# Reshaping a nanobody against a bacterial peroxiredoxin

The starting design is a 113-residue nanobody set against a bacterial thioredoxin-dependent peroxiredoxin, an enzyme that reduces peroxides.

Target: MKPSASKKTATTTEKALPPATASGLGVGERVPTFSADDQNDASVGSANLRGTYVLYFYPRDNTPGCTVEACEFRDELKQFSAAKVRVVGVSPDSISSHQKFVAKFKLNFSLLADPDHAVADAFGTWVLKKNYGKEYMGIERSTFLIDGAGVVHAVWRKVRVKGHVAEVLAAAQAL

Starting nanobody: EVQLVESGGGVVQPGGSLRLSCVASRIIFSLIYMAWYRQTPGNQRDWLATINYFGNIVYADSVKGRFTVSRDNAKNTVYLQMNSLRPEDTALYYCRDRVLSYWGQGTLVTVSS

Modelled complex:
Amino acid sequence: MKPSASKKTATTTEKALPPATASGLGVGERVPTFSADDQNDASVGSANLRGTYVLYFYPRDNTPGCTVEACEFRDELKQFSAAKVRVVGVSPDSISSHQKFVAKFKLNFSLLADPDHAVADAFGTWVLKKNYGKEYMGIERSTFLIDGAGVVHAVWRKVRVKGHVAEVLAAAQAL
Amino acid sequence: EVQLVESGGGVVQPGGSLRLSCVASRIIFSLIYMAWYRQTPGNQRDWLATINYFGNIVYADSVKGRFTVSRDNAKNTVYLQMNSLRPEDTALYYCRDRVLSYWGQGTLVTVSS
Repeated sequence: MKPSASKKTATTTEKALPPATASGLGVGERVPTFSADDQNDASVGSANLRGTYVLYFYPRDNTPGCTVEACEFRDELKQFSAAKVRVVGVSPDSISSHQKFVAKFKLNFSLLADPDHAVADAFGTWVLKKNYGKEYMGIERSTFLIDGAGVVHAVWRKVRVKGHVAEVLAAAQAL
Repeated sequence: EVQLVESGGGVVQPGGSLRLSCVASRIIFSLIYMAWYRQTPGNQRDWLATINYFGNIVYADSVKGRFTVSRDNAKNTVYLQMNSLRPEDTALYYCRDRVLSYWGQGTLVTVSS
């Protein structure tokens, strides 16, 4: 019996910069080539993220939900590190915004500046959103657990922050 | 090895215009995002604009309406048309392969009153 193509389908396509279509990157697929600069002006991406890592997408620095999510990853970073799992966040904010966010909340992991949505496009997380009847493009809060071969091991989409980091940590520890 | 070469910089009066070019070699240009950045002395490089291989463009708020990006895939070239230039636009301008993160060496634009 084959699962359908919704979340856990192994697909054969591993392309850099895939077209924006119905579904995003799924379990069993190889991550696209990507890079962006973190708050320390370091280029971080597929070429230099070795080993297992969490890549999470959030809408905007300093908003309540995004702050809780970042702080929970910060608070659990020792446990991710014990499992040999790096944590990396991505948002459309500038490097300067990330620097302030890191300093304010004492964050301890890389935040990638994606103001042109290039990384989000590649991962299918720059989507049409609907809020109070209005439509706009934005980040679908998502998390990817990526193994050392650059293959997606787990995906969370339309993330609700409560309990999420604990779920990601449990999945990372089970690898 | 990917090589990016910027050109078209120079000295211009406030309110003037310049067109910068970035020629890429040894890359499949039609499959990459190209971006423009600028840098003033003592500061980090500021992102200005990105054009994807479909021609969709995102601009930084600071240059929206004054700068225009285009690309010519047959010539492996991306352009930055800069209009209504101001003294604060004085900088080294760089192009970048946004996906593989290769940088050019930069071209200097000076806007002097």

Numbering is sequential along each chain, rather than by an antibody scheme. All structures and binding effects here come from evaluating computer-generated interfaces, and none is measured.

The nanobody's CDR3 lies along the target's Thr33 to Asp37. Its Arg96 forms a salt bridge with target Asp37, while Arg98 pairs with Asp114 and Asp116 and hydrogen-bonds to Ser35. The binder's Trp47, Thr50 and Val58 gather around target Asp116, and its Tyr33 rests on Ala118.

Each step makes substitutions in the template, meaning the best design so far.

## Step 1: L31W and R98K

How should L31W with R98K compare with the template?

Prediction: Likely much impaired.

Binder Leu31 only grazes target Leu17, but Arg98 links Ser35 to the acidic pair. The variant has no reliable pose. Lysine keeps the charge without arginine's broad hydrogen-bonding group, which may matter, though the bulky tryptophan could also be responsible.

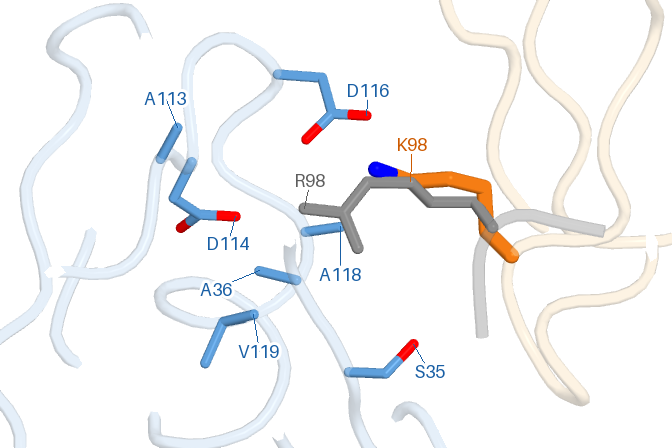
R98K laid onto the template's pose near Ser35, Asp114 and Asp116, with the old side chain gray, the new one orange and target residues blue. These views use one predicted model apiece and draw its polar contacts as dashes; the text goes by what most predictions agree on, which may be fewer bonds.

## Step 2: R96K and S101I

Would you expect R96K with S101I to loosen the binder's hold?

Prediction: Yes, it loosens greatly.

No dependable placement emerges. A shorter lysine may serve the salt bridge to target Asp37 poorly, or isoleucine may crowd the spot where binder Ser101 brushes the target's Ser35 and Ser43.

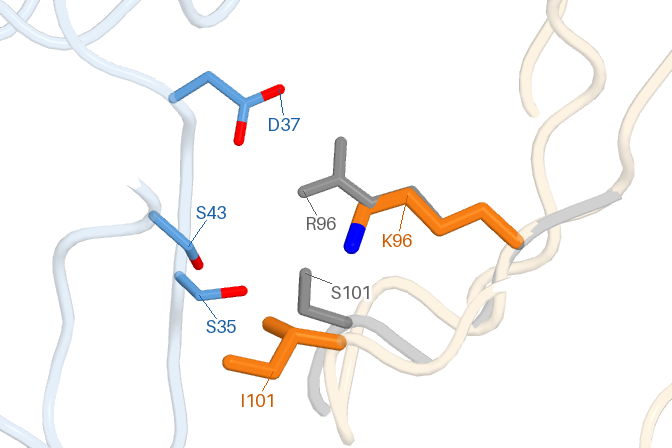
R96K and S101I laid onto the template's pose, beside target Ser35, Asp37 and Ser43.

## Step 3: I32L and V58T

Say we introduce I32L and V58T: gain, loss, or no real change?

Prediction: A large loss.

Binder Ile32 has no lasting target contact, while Val58 packs against target Asp116 and His117. Both substitutions are conservative, yet the pose becomes uncertain. The contacts offer little explanation for so large a drop.

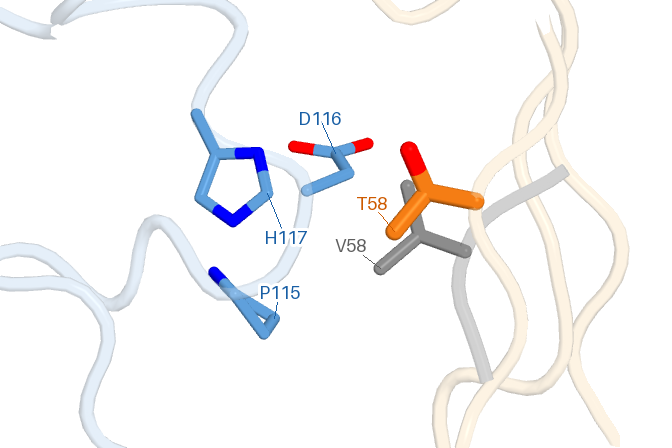
V58T beside target Pro115, Asp116 and His117.

## Step 4: Y53L and R98L

Do Y53L and R98L leave binding unchanged?

Prediction: No, binding goes far down.

Binder Tyr53 only skims target Leu17, so suspicion falls on position 98, where leucine cannot form salt bridges with the target's Asp114 and Asp116. With no trustworthy pose, that remains an inference.

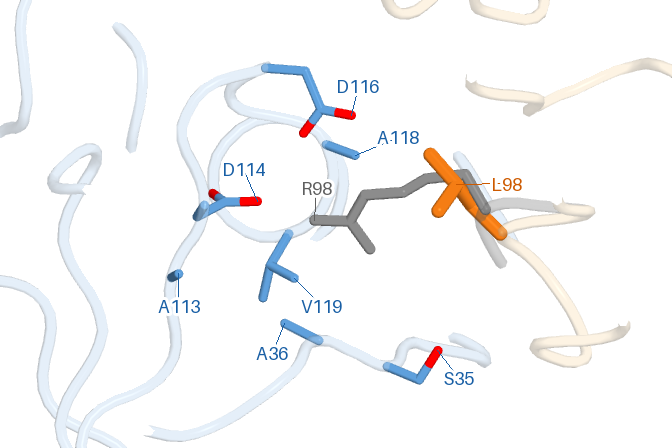
R98L laid onto the template's pose, near target Ser35, Asp114 and Asp116.

## Step 5: L31P and Y33F

Do L31P and Y33F leave the binder better or worse off?

Prediction: Much worse.

The complex has no convincing arrangement. Phenylalanine retains the ring that rests on target Ala118 but lacks the hydroxyl, while proline restricts the CDR1 backbone at a position with little contact. Either could contribute.

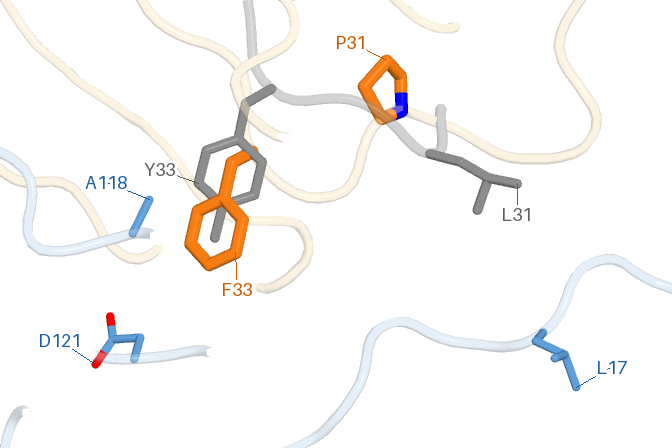
L31P and Y33F with target Leu17, Ala118 and Asp121.

## Step 6: R98K and V99Y

Do R98K and V99Y leave affinity intact?

Prediction: No, affinity drops sharply.

Binder Val99 packs on target Thr33 and bonds through its backbone to Ser35, a position where tyrosine may be too large. The pose is again unresolved. Sharing R98K with step 1 casts suspicion on lysine without isolating it.

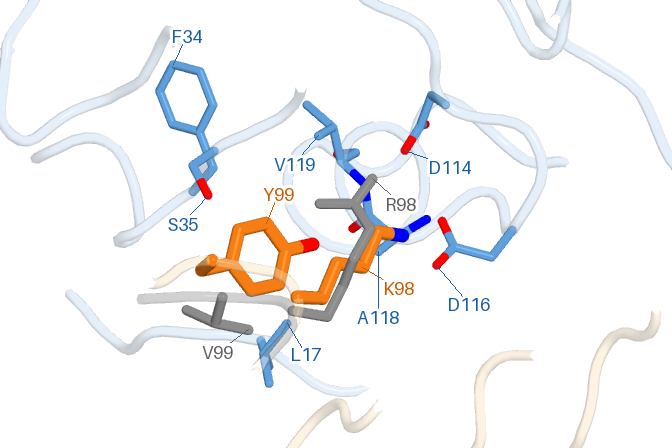
R98K and V99Y laid onto the template's pose, near target Phe34, Ser35, Asp114 and Asp116.

## Step 7: Y33I and Y53W

What is the expected outcome of Y33I with Y53W?

Prediction: Binding is likely far weaker than the template's.

The binder loses its flat ring against target Ala118 and gains a larger one near Leu17. No credible pose results, so lost packing and added bulk cannot be told apart.

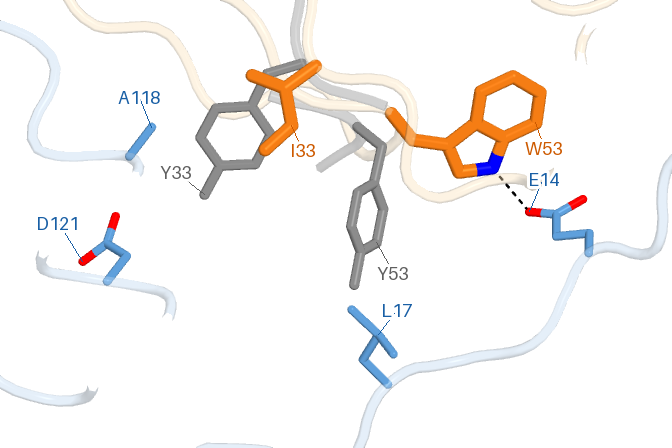
Y33I and Y53W with target Glu14, Leu17, Ala118 and Asp121.

## Step 8: Y33Q and V58F

Would Y33Q with V58F loosen the hold?

Prediction: Yes, considerably.

Flexible glutamine replaces the ring on target Ala118, and phenylalanine enlarges the side chain against Asp116 and His117. The binder finds no clear placement. Every replacement of its Tyr33 so far accompanies a steep drop, though always with a second substitution.

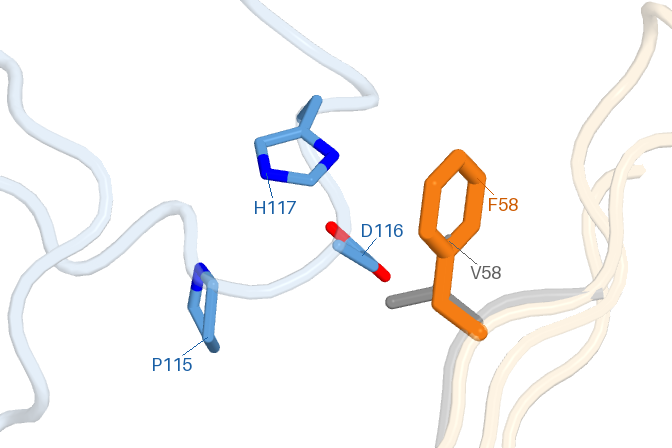
V58F laid onto the template's pose, beside target Pro115, Asp116 and His117.

## Step 9: Y53P and V99T

Suppose we make Y53P and V99T: gain, loss, or no real change?

Prediction: A gain.

The pose shifts. Binder Thr99 keeps valine's contacts with target Thr33 and Ser35 and adds a backbone-to-backbone hydrogen bond with Ser35. Neighbouring Leu100 now packs on Thr33 too, while Pro53 gives up the faint touch on target Leu17.

Threonine is branched like valine, a shape that suits an extended backbone beside a strand, and proline may stiffen CDR2. Neither can take sole credit. Both enter the template.

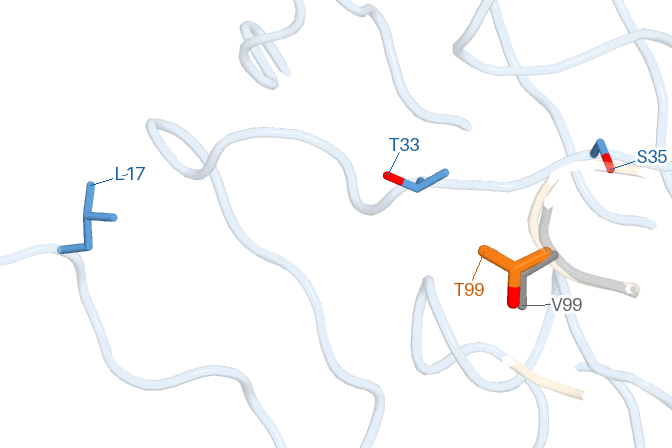
V99T beside target Leu17, Thr33 and Ser35.

## Step 10: R96T and S101K

Is binding unchanged by R96T and S101K?

Prediction: No, it falls steeply.

In this template, binder Ser101 hydrogen-bonds to target Ser43, and Arg96 still pairs with Asp37. Threonine cannot supply that salt bridge, and a lysine at 101 apparently does not compensate. The pose is left in doubt.

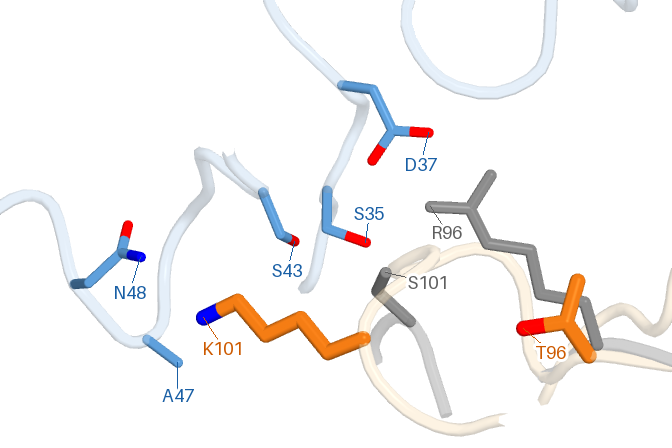
R96T and S101K laid onto the template's pose, near target Ser35, Asp37 and Ser43.

## Step 11: R98S and S101A

Is binding better or worse with R98S and S101A?

Prediction: Far worse.

No well-defined complex appears. Serine lacks the reach and charge to pair with the target's Asp114 and Asp116, and alanine removes the hydroxyl that bonds to Ser43. Given the other variants at binder position 98, losing arginine is the likelier cause.

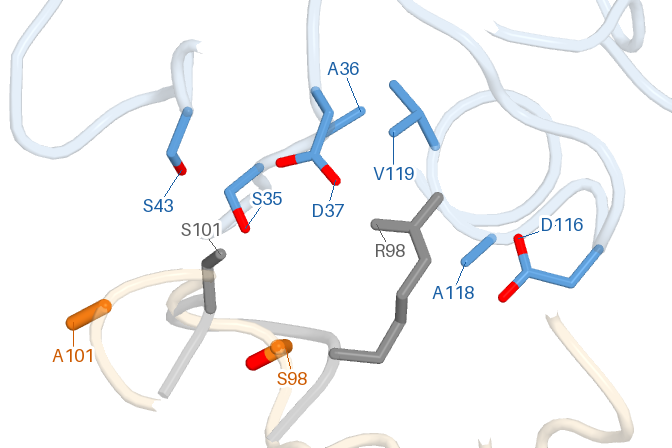
R98S and S101A laid onto the template's pose, near target Ser35, Ser43 and Asp116.

## Step 12: L31T and T50R

Does affinity stay intact with L31T and T50R?

Prediction: It actually increases.

Binder Leu31 has no steady contact in the template, whereas Thr31 hydrogen-bonds to the backbone of target Ala16 and packs on Pro18. Arg50 remains against target Asp116, bonding to its backbone, and extends to Ala118.

The pose shifts, bringing the binder's Val2 onto target Glu14 and its Arg26 onto Thr11 and the Glu14 backbone. CDR3 gives up some backbone bonding to Ser35 and the Leu100 contact with Thr33. The new grip on the target's N-terminal loop plausibly outweighs those losses. Both substitutions carry forward.

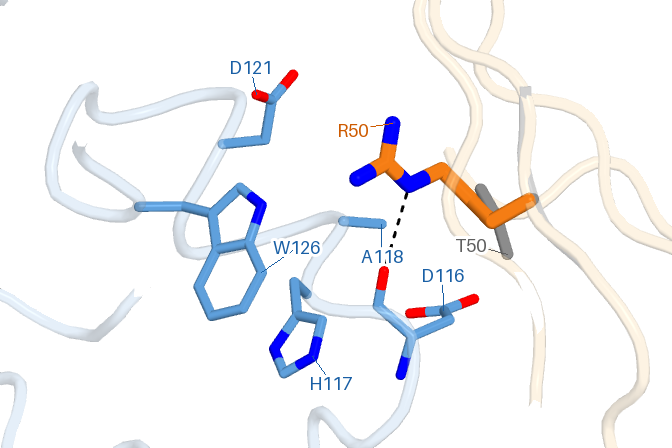
T50R, with the old binder laid onto the new pose, near target Asp116, His117 and Ala118.

## Step 13: V58S and L100N

How should V58S with L100N fare against the template?

Prediction: Binding is likely severely impaired.

Binder Ser58 gains a hydrogen bond to target His117, which valine only brushes in this template. But Leu100's packing on target Ala16 disappears, with asparagine merely skimming Thr33 and Ser35. The binder's Val2 and Arg26 also let go of the N-terminal loop, suggesting that the greasy leucine helps hold it.

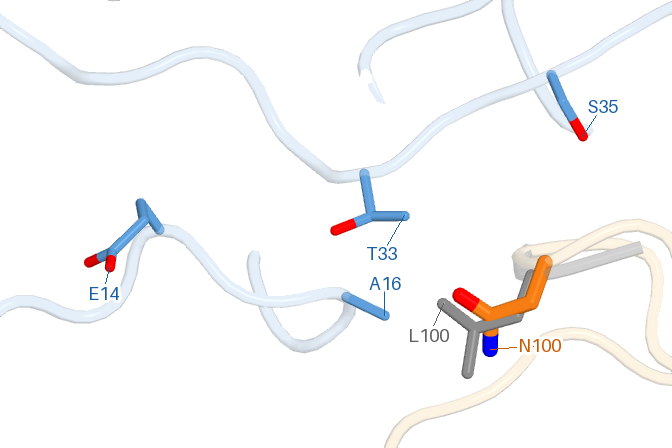
L100N with target Glu14, Ala16, Thr33 and Ser35.

## Step 14: N56G and S101G

Would you expect N56G with S101G to loosen the hold?

Prediction: No, it tightens.

Binder position 56 makes no steady contact before or after. Gly101 forms a backbone hydrogen bond to target Ser35, which serine only grazes, and Thr99 regains its backbone pairing there. Glycine's flexibility may let CDR3 settle against the strand, though N56G could help indirectly. Both join the template.

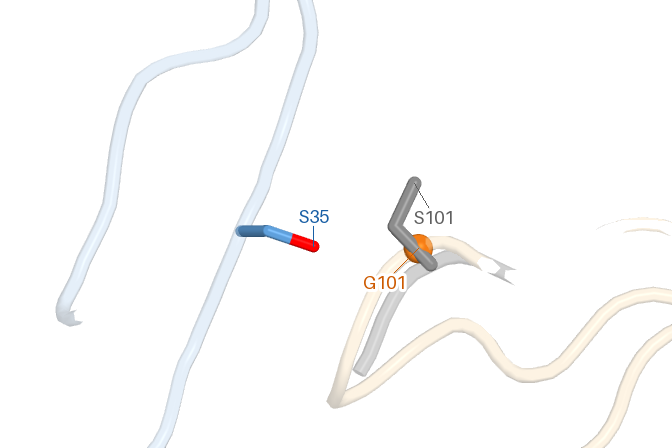
S101G beside target Ser35.

## Step 15: I32A and A35V

Say we make I32A and A35V: gain, loss, or no real change?

Prediction: A loss.

Binder Val35 packs on target Asp116 more fully than alanine does. The binder's Tyr37 gains a hydrogen bond to Asp116, and Trp47 and Arg50 pack on His117.

However, Ala32 loses isoleucine's light touch on target Ala16, and the binder's Val2, Ile28 and Thr31 lose contacts with Glu14 or Ala16. Extra contact around Asp116 seems not to repay a weaker hold on the N-terminal loop.

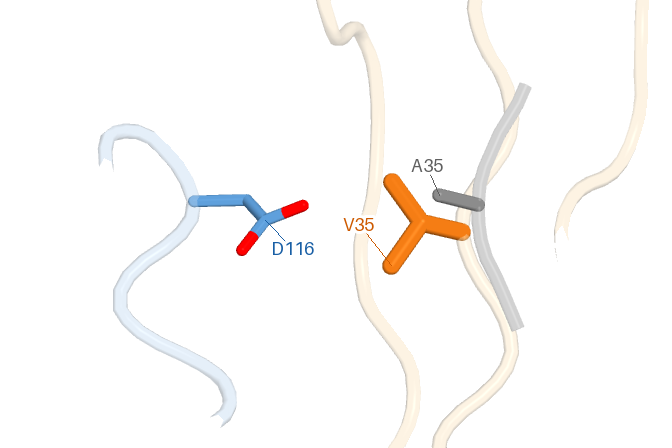
A35V beside target Asp116.

## What this target asks of a binder

The best design comes from step 14 and carries L31T, T50R, Y53P, N56G, V99T and S101G. It is predicted to bind far better than the start, with a confidently modelled interface.

Final nanobody: EVQLVESGGGVVQPGGSLRLSCVASRIIFSTIYMAWYRQTPGNQRDWLARINPFGGIVYADSVKGRFTVSRDNAKNTVYLQMNSLRPEDTALYYCRDRTLGYWGQGTLVTVSS

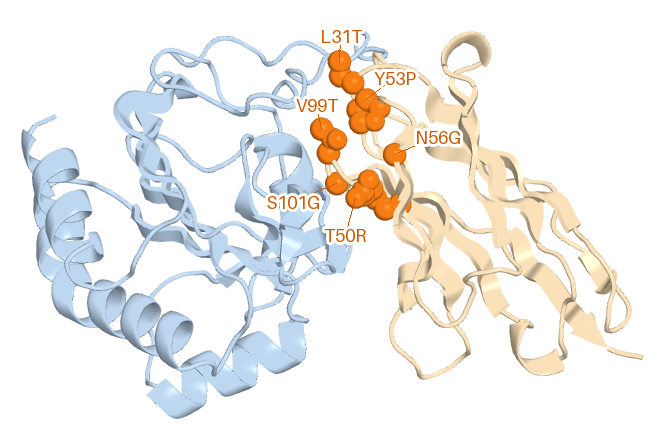
The final complex, with the target pale blue, the binder pale orange and side chains that differ from the start as orange spheres.

The predictions favor arginines at binder positions 96 and 98, facing the target's Asp37, Asp114 and Asp116, with Arg50 on the Asp116 backbone. Along the strand at target Ser35, they favor compact residues that leave room for backbone hydrogen bonds, here Thr99 and Gly101.

They also favor keeping binder Tyr33, which in the final design packs on target Pro19 and the helix starting at Ala118, and hydrogen-bonds to Asp121 and Ala122. The target's N-terminal loop suits a small polar residue at binder position 31, a hydrophobic one at 100, and backbone pairing from Arg26 and Ile28 to its Glu14.

The computed results argue against replacing Arg96 or Arg98, even with lysine, putting large side chains at 99 or 101, or trading the N-terminal grip for more contact near target Asp116 and His117. Because every substitution comes paired with another, each single-position preference remains an inference.